# Nanobody substitutions against a RelE/ParE family toxin

The target was a type II toxin-antitoxin system RelE/ParE family toxin from Mucilaginibacter.

Target sequence: MKFEIVFSDAAHETFTAIQSQILDKWGKKSVIKFEKRVLKILEIISVSPFIYEAANINVNVRKASVHKNCSCFYKIGETSITVLFFWDNRQEPM

Starting nanobody, numbered sequentially along the chain: DVQLVESGGGSVQAGGSLRLSCAASGRTSDIFIVAWFRQAPGKEREFVVAINWDDGSTSYADSVKGRFTISVDNAKDTVYLQMNSLKPEDTAVYYCAAITLSIGEDDVPTYWGLGTQVTVSS

This is the structural model for those sequences.
Amino acid sequence: MKFEIVFSDAAHETFTAIQSQILDKWGKKSVIKFEKRVLKILEIISVSPFIYEAANINVNVRKASVHKNCSCFYKIGETSITVLFFWDNRQEPM
Amino acid sequence: DVQLVESGGGSVQAGGSLRLSCAASGRTSDIFIVAWFRQAPGKEREFVVAINWDDGSTSYADSVKGRFTISVDNAKDTVYLQMNSLKPEDTAVYYCAAITLSIGEDDVPTYWGLGTQVTVSS
Repeated sequence: MKFEIVFSDAAHETFTAIQSQILDKWGKKSVIKFEKRVLKILEIISVSPFIYEAANINVNVRKASVHKNCSCFYKIGETSITVLFFWDNRQEPM
Repeated sequence: DVQLVESGGGSVQAGGSLRLSCAASGRTSDIFIVAWFRQAPGKEREFVVAINWDDGSTSYADSVKGRFTISVDNAKDTVYLQMNSLKPEDTAVYYCAAITLSIGEDDVPTYWGLGTQVTVSS
């Protein structure tokens, strides 16, 4: 079973903000590495949504690590997974 | 539904301080994350800071770390952004946003305020 992945408005905004920050600090190759890590995580959660730790089990929210100090919050629905927010405190390049 | 109202914007000289407020009303128990974004004329909206309503953890954009502090008053359902050592580059409309979660629902709506103007003069 493969879940459909949907981005919330905040997920779009935070993803774009992290891309811009990485580009400014470390250049395009680092942005591509970040994007590839996110795509890999989205693929994993689309087929195994419960693999990452629970952030709030009452509302089915989980937290996947994209990189040290960079996380992706997502909610597991009946037929889709909603990416909620990219949480970034990264001090290192991707 | 959640309604957000920003306040506290204005004009200050470089090096000055402002405190923004984001007052939440409605189904505030559903709030998961509150974030501040800003948009300068002719530029894309950029992330400033977020706070996780459940555990109090925070995430700051590099450009504001050490100068801006986010906090929450749970009794008033209000988020504050203390902005110190302001620079002309901080000039923007500041928006707060709330990501909400409801038990038993798949929808994850994001609610946005209308924004408050911050202007920092040289």

All structures and binding outcomes described here were computed rather than measured.

## S59H + L101F

For S59H + L101F, the prediction was much poorer binding. In the starting binder, Ser59 of CDR2 lay against target Trp87 and hydrogen-bonded to the Asp88 backbone, while Leu101 of CDR3 contacted target Val59, Val61 and Leu84. Either new ring may have crowded its site, but the variant could not be placed reliably.

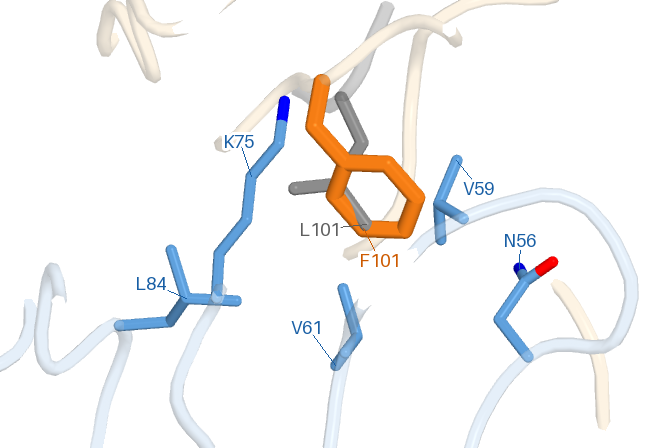
L101F near target Val59, Val61 and Leu84, with the old side chain gray, the new one orange and target residues blue. Dashes in these pictures mark polar contacts in a single prediction; the text follows the consensus of the predictions, so the two can differ.

## F32I + V108L

F32I + V108L likely strongly disfavored complex formation. Binder Phe32, in CDR1, had covered target Val61, Phe73 and Leu84, and Val108, in CDR3, had rested against target Lys75, Thr82 and Leu84. No dependable pose emerged, although both replacements were hydrophobic, suggesting that shape mattered.

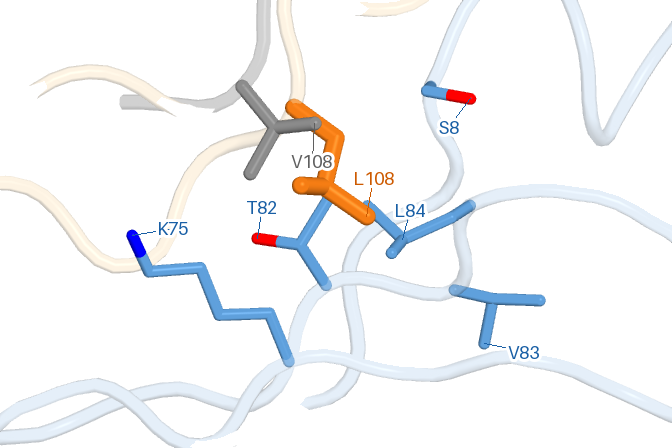
V108L, laid onto the earlier pose, near target Lys75, Thr82 and Leu84.

## D106T + T110V

The D106T + T110V variant was predicted to bind far less tightly than the best design so far. In CDR3, Asp106 had touched target Gly77 and hydrogen-bonded to the Glu78 backbone, despite their like charges. Binder Thr110 had adjoined target Asp9, a poor neighbor for nonpolar valine. The new pose was too uncertain to show which substitution mattered.

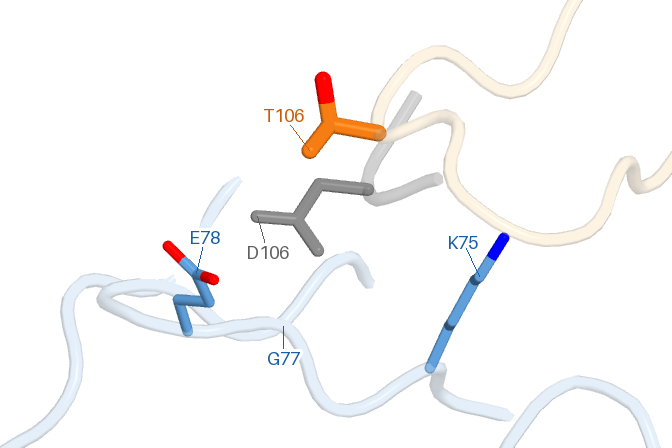
D106T near target Lys75, Gly77 and Glu78.

## S102L + V108F

With S102L + V108F, predicted engagement with the target faded sharply. The backbone of CDR3 Ser102 had hydrogen-bonded to target Lys75, which binder Val108 also touched. Added bulk at either position may have crowded this lysine, though no credible complex was obtained.

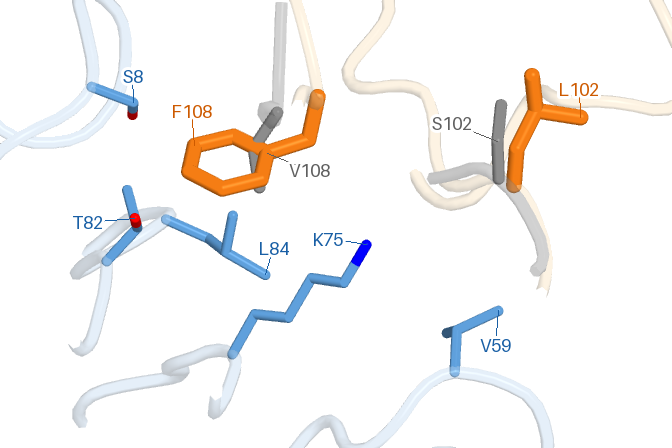
V108F and S102L near target Val59, Lys75, Thr82 and Leu84.

## I33A + T58I

The complex bearing I33A + T58I was likely much looser than that of the best design so far. Ile33 of CDR1 had contacted target Phe85 and Trp87, and Thr58 of CDR2 had made a backbone hydrogen bond to target Asn89. The pose was unresolved, but alanine would be expected to cover less of the aromatic pair.

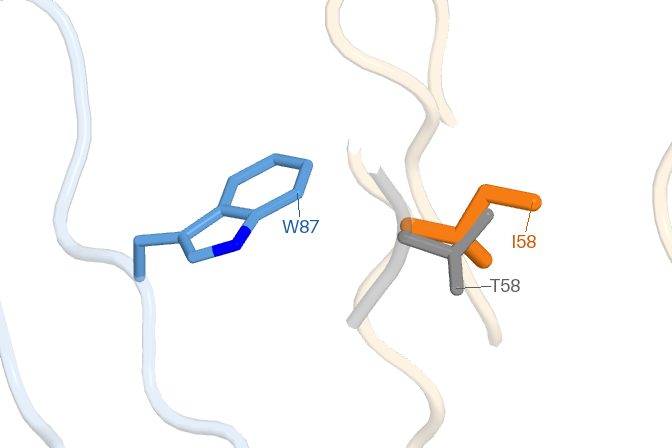
T58I near target Trp87.

## D106N + V108A

D106N + V108A was predicted to roughly match the best design so far and was not adopted. Binder Asn106 kept the contacts with target Gly77 and the Glu78 backbone while removing the charge clash. Binder Ala108 only grazed target Lys75 and Leu84. A gain and a loss may have cancelled, or neither mattered much.

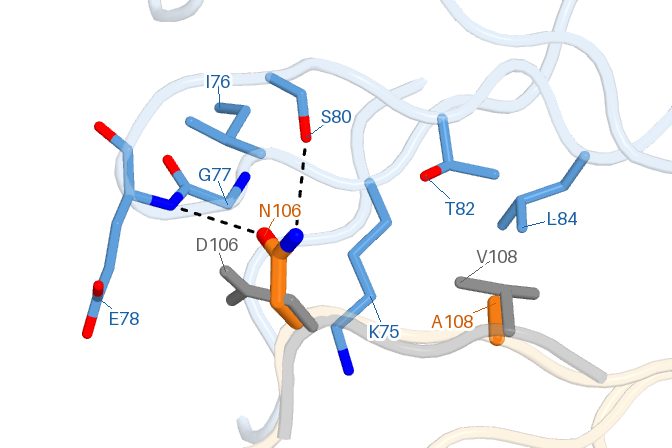
D106N and V108A near target Lys75, Gly77, Glu78, Thr82 and Leu84.

## S59N + E105Q

For S59N + E105Q, the prediction was poorer binding, without a reliable pose. CDR3 Glu105 had bonded to target Lys75 through its backbone, which glutamine could also do in principle. A second setback involving binder Ser59 hinted that its small hydroxyl side chain suited the site by target Trp87 and Asp88.

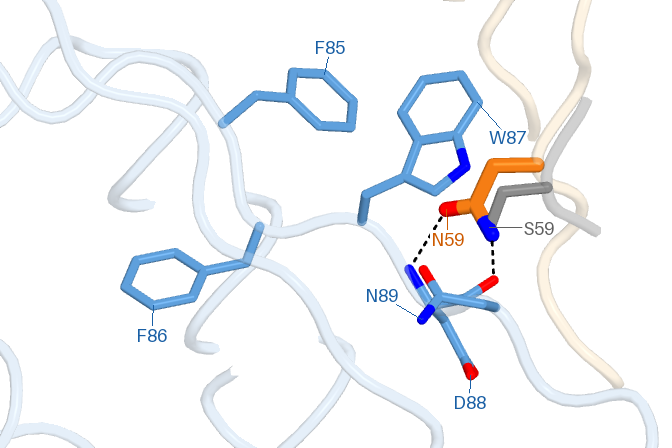
S59N near target Trp87, Asp88 and Asn89.

## F32I + S57W

F32I + S57W likely weighed heavily against complex formation, and the binder's placement was uncertain. CDR2 Ser57 had only brushed target Trp87, so little contact was at stake there, although tryptophan may have been too large. The recurrence of F32I cast suspicion on losing the binder's ring over target Val61, Phe73 and Leu84.

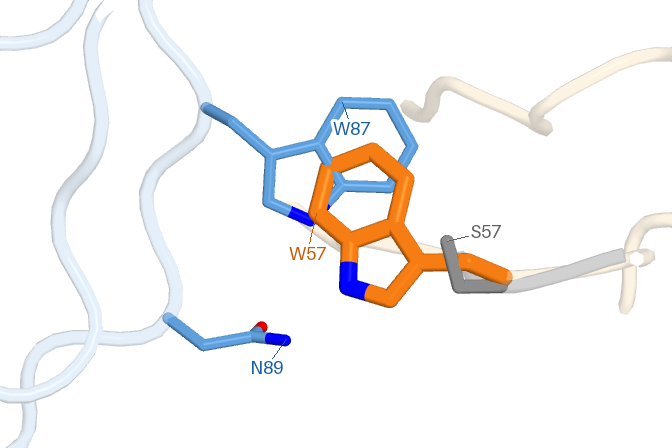
S57W, laid onto the earlier pose, near target Trp87 and Asn89.

## D54N + D106P

The D54N + D106P variant was predicted to bind less tightly than the best design so far. CDR2 Asp54 had scarcely reached target Asn56. Proline at binder position 106 could not reproduce the hydrogen bond to the target Glu78 backbone and may have constrained CDR3, but no trustworthy pose was available to confirm this.

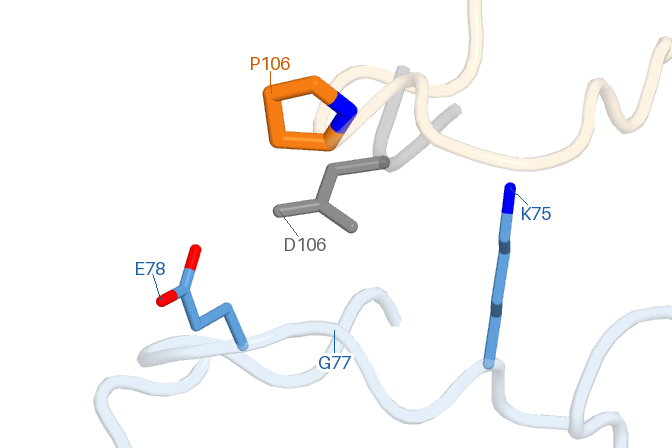
D106P near target Lys75, Gly77 and Glu78.

## S102G + D106Y

With S102G + D106Y, predicted engagement remained about steady, and neither substitution was kept. Binder Gly102 preserved the backbone bond to target Lys75, whereas Tyr106 left Gly77 and Glu78 and only skimmed target Thr79 and Ser80. The loop seemed to adjust: binder Gly104 replaced Glu105 in bonding to Lys75, Glu105 approached target Gly77 and the like-charged Glu78, and Ile103 left target Val59.

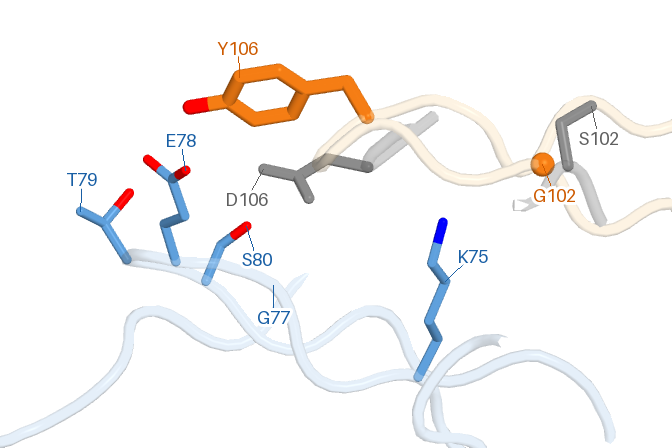
D106Y and S102G near target Lys75, Glu78, Thr79 and Ser80.

## I33L + S102N

The complex bearing I33L + S102N was likely far looser than that of the best design so far, and its geometry was unresolved. Leucine matches isoleucine in size, so binder position 33 may have needed a particular branching against target Phe85 and Trp87. Alternatively, binder Asn102 may have crowded the backbone bond to target Lys75.

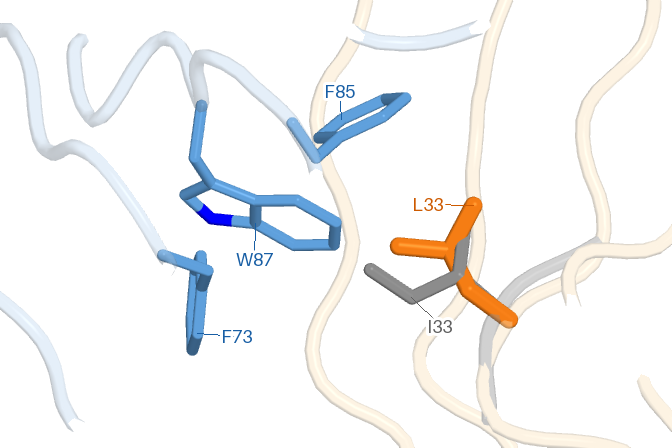
I33L near target Phe73, Phe85 and Trp87.

## N52L + D54N

N52L + D54N was expected to perform about as well as the best design so far, which was retained. In CDR2, Leu52 kept asparagine's contact with target Trp87 and added Phe73, both suitable partners for a nonpolar side chain. Binder Asn54 made no stable contact, and Asp106 lost its bond to the target Glu78 backbone, perhaps offsetting any gain.

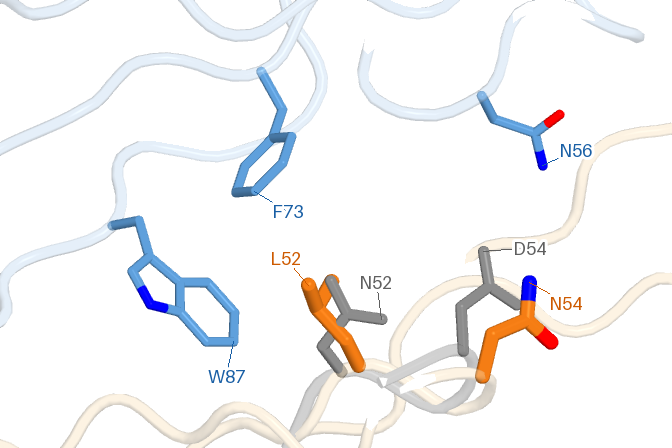
N52L and D54N near target Asn56, Phe73 and Trp87.

## L101V + T110E

For L101V + T110E, the prediction was improved binding, and both substitutions were carried forward. Binder Thr110 had merely rested against target Asp9, but Glu110 hydrogen-bonded to Ser8 and to the backbone of Asp9 and Ala10. These target residues begin a helix, where exposed backbone amides suit a carboxylate, and this plausibly outweighed repulsion from Asp9.

The smaller binder Val101 kept target Val59 and Val61 and exchanged Leu84 for Lys75. Binder Ile99 picked up Leu84, while Trp112 lost target Glu13. The contributions of the two substitutions could not be separated.

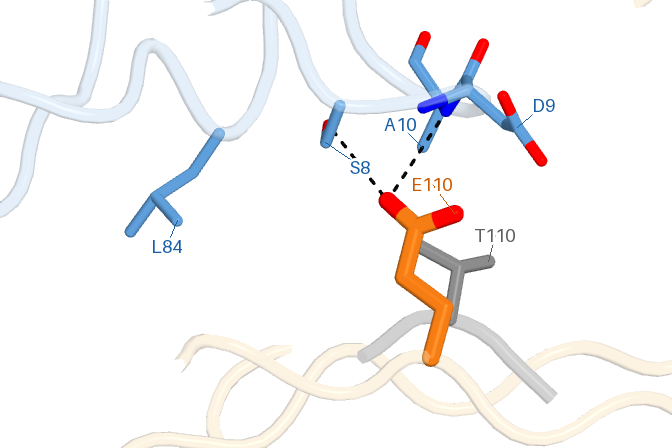
T110E near target Ser8, Asp9 and Ala10.

## S102G + I103Y

S102G + I103Y likely favored complex formation and became the best design so far. Binder Gly102 made backbone hydrogen bonds to target Asn58 as well as Lys75. Its CDR3 neighbor Tyr103 lay against Asn58, whereas isoleucine had touched target Val59. Elsewhere, binder Phe37 gained contact with target Thr14 and Asp106 left target Gly77. Glycine's flexibility may have helped the loop settle, although S102G had brought no net gain alongside D106Y.

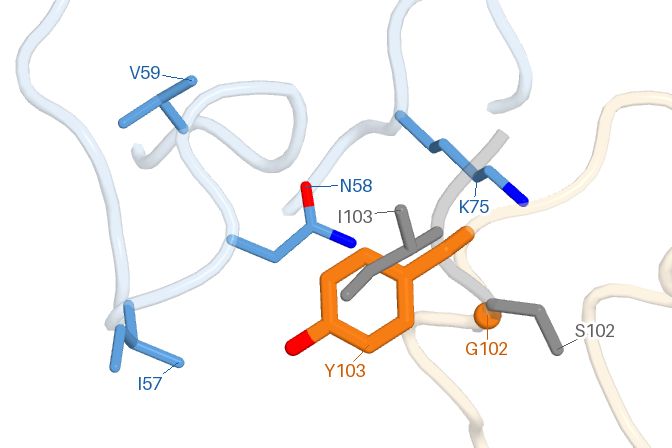
I103Y and S102G near target Asn58, Val59 and Lys75.

## N52L + D107S

The N52L + D107S variant was predicted to bind more tightly than the best design so far and replaced it. CDR3 Asp107 had hardly touched target Lys75, whereas the neutral Ser107 hydrogen-bonded to it. Binder Leu52 kept the contact with target Trp87, and Thr58 lost its backbone bond to target Asn89. The earlier neutral result involving N52L pointed toward the serine, but the background and partner substitution differed.

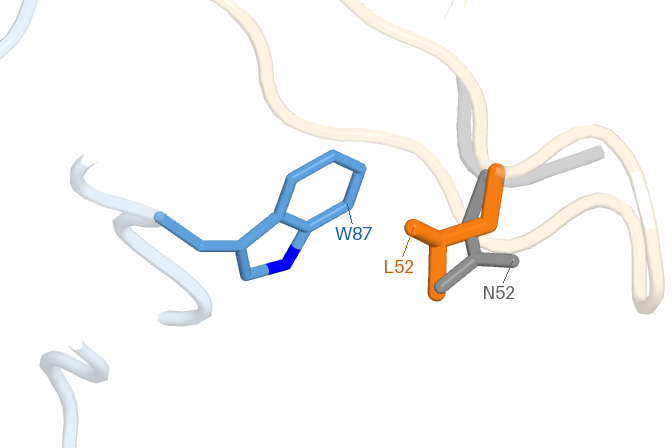
N52L near target Trp87.

## F32L + T58D

With F32L + T58D, predicted engagement fell steeply and no convincing pose remained. Binder Phe32 had by then spanned target Ala55, Ile57, Val61 and Phe73, while Thr58 only grazed target Trp87. Every aliphatic replacement of Phe32 had accompanied a large loss, suggesting that this broad patch needed the ring, although a burden from the new aspartate could not be excluded.

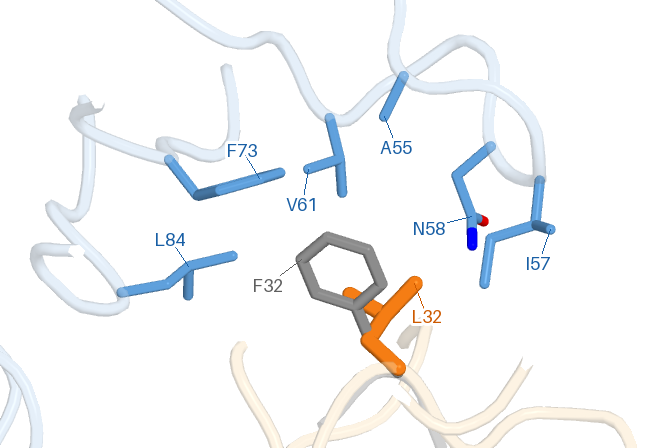
F32L near target Ala55, Ile57, Val61 and Phe73.

## G102L + E105D

The complex bearing G102L + E105D was likely looser than that of the best design so far. Binder Leu102 kept the backbone bond to target Lys75, and Asp105 added another while escaping the repulsion from target Glu78. However, binder Ser107 lost its bond to Lys75, Ile99 left target Leu84, and Phe37 left target Thr14. New contacts elsewhere, including binder Phe32 with Leu84, apparently did not compensate.

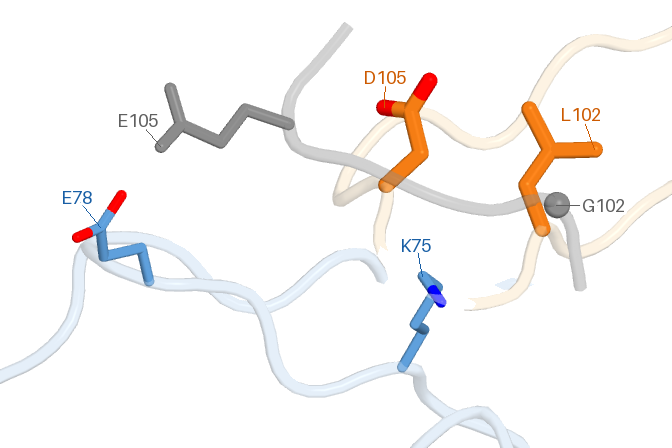
E105D and G102L near target Lys75 and Glu78.

## L52F + E110T

L52F + E110T was predicted to fall far short of the best design so far. Binder Phe52 reached target Phe73 and Phe85 in addition to Trp87, but Thr110 gave up the hydrogen bonds to target Ser8, Asp9 and Ala10. Binder Ala35 and Phe37 lost contact with target Phe85 and Thr14, respectively, and framework Arg45 lost its salt bridge to target Glu13. Either removing the glutamate or enlarging residue 52 may have shifted the binder.

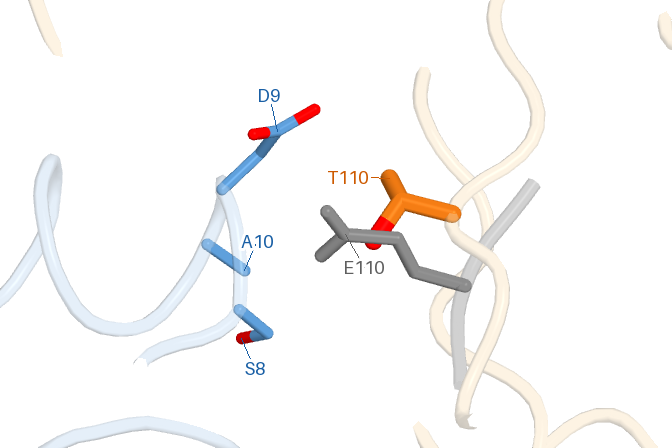
E110T near target Ser8, Asp9 and Ala10.

## D54N + P109A

For D54N + P109A, the prediction was much poorer binding. CDR3 Pro109 had rested on target Thr82 and Asp54 had brushed target Asn56, but neither replacement made a lasting contact. Binder Glu110 lost its bond to target Ser8, and Trp112 and Phe37 left target Ala10 and Thr14, respectively, despite added hydrophobic contacts elsewhere. Because D54N had appeared in a neutral variant, the likelier cause was the loss of a rigid proline that positioned Glu110.

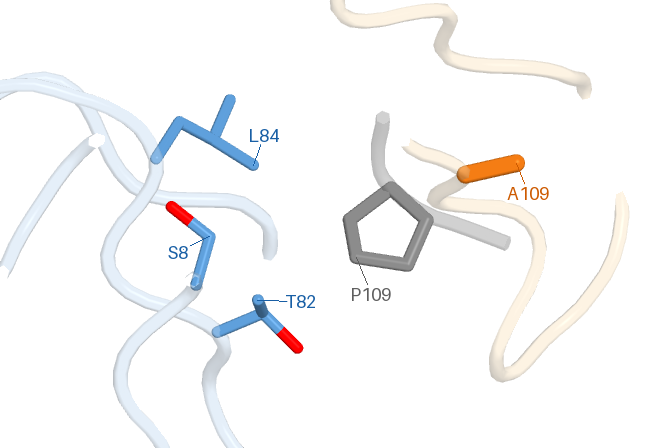
P109A near target Ser8, Thr82 and Leu84.

## The resulting design and the target's preferences

The best design overall combined N52L + L101V + S102G + I103Y + D107S + T110E. It had a confidently modelled interface and was predicted to bind far better than the starting nanobody.

Final sequence: DVQLVESGGGSVQAGGSLRLSCAASGRTSDIFIVAWFRQAPGKEREFVVAILWDDGSTSYADSVKGRFTISVDNAKDTVYLQMNSLKPEDTAVYYCAAITVGYGEDSVPEYWGLGTQVTVSS

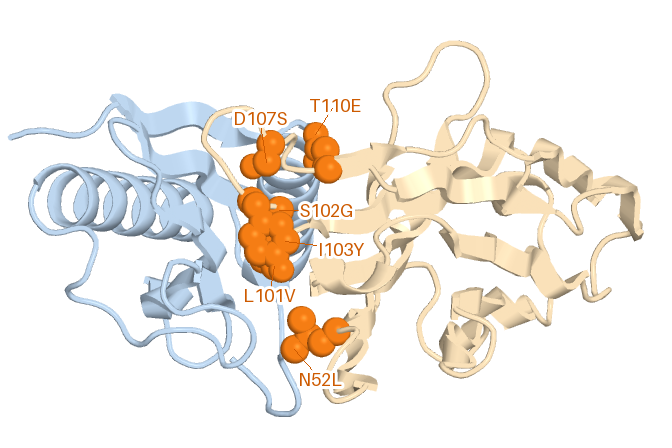
The final complex, with the target pale blue, the binder pale orange and side chains that differ from the start as orange spheres.

Substitutions were always tested in pairs, so preferences at single positions remained inferences. The predictions favored hydrophobic coverage of the target's strands, with aromatic binder Phe32 over Val61 and Phe73, and binder Ile33, Ala35, Ala50, Leu52 and Ile99 across Leu84, Phe85 and Trp87. Binder Val101 met target Ile57 and Val61. In the binder framework, Phe37, Phe47 and Trp112 covered the target helix, while Arg45 and Asp62 formed salt bridges with its Glu13 and Lys25.

Among polar contacts, the predictions favored binder glutamate at 110 against target Ser8 to Ala10, preceded by Pro109. They also favored small binder residues: Ser59 at the target Asp88 backbone, and Gly102 and Ser107 at target Lys75. Binder position 106 tolerated asparagine or tyrosine in the pairs tested. The predictions argued against replacing binder Phe32, Ile33, Pro109 or Glu110, against enlarging the side chains of Ser59, Gly102 or Val108, and against phenylalanine at binder positions 52 and 101.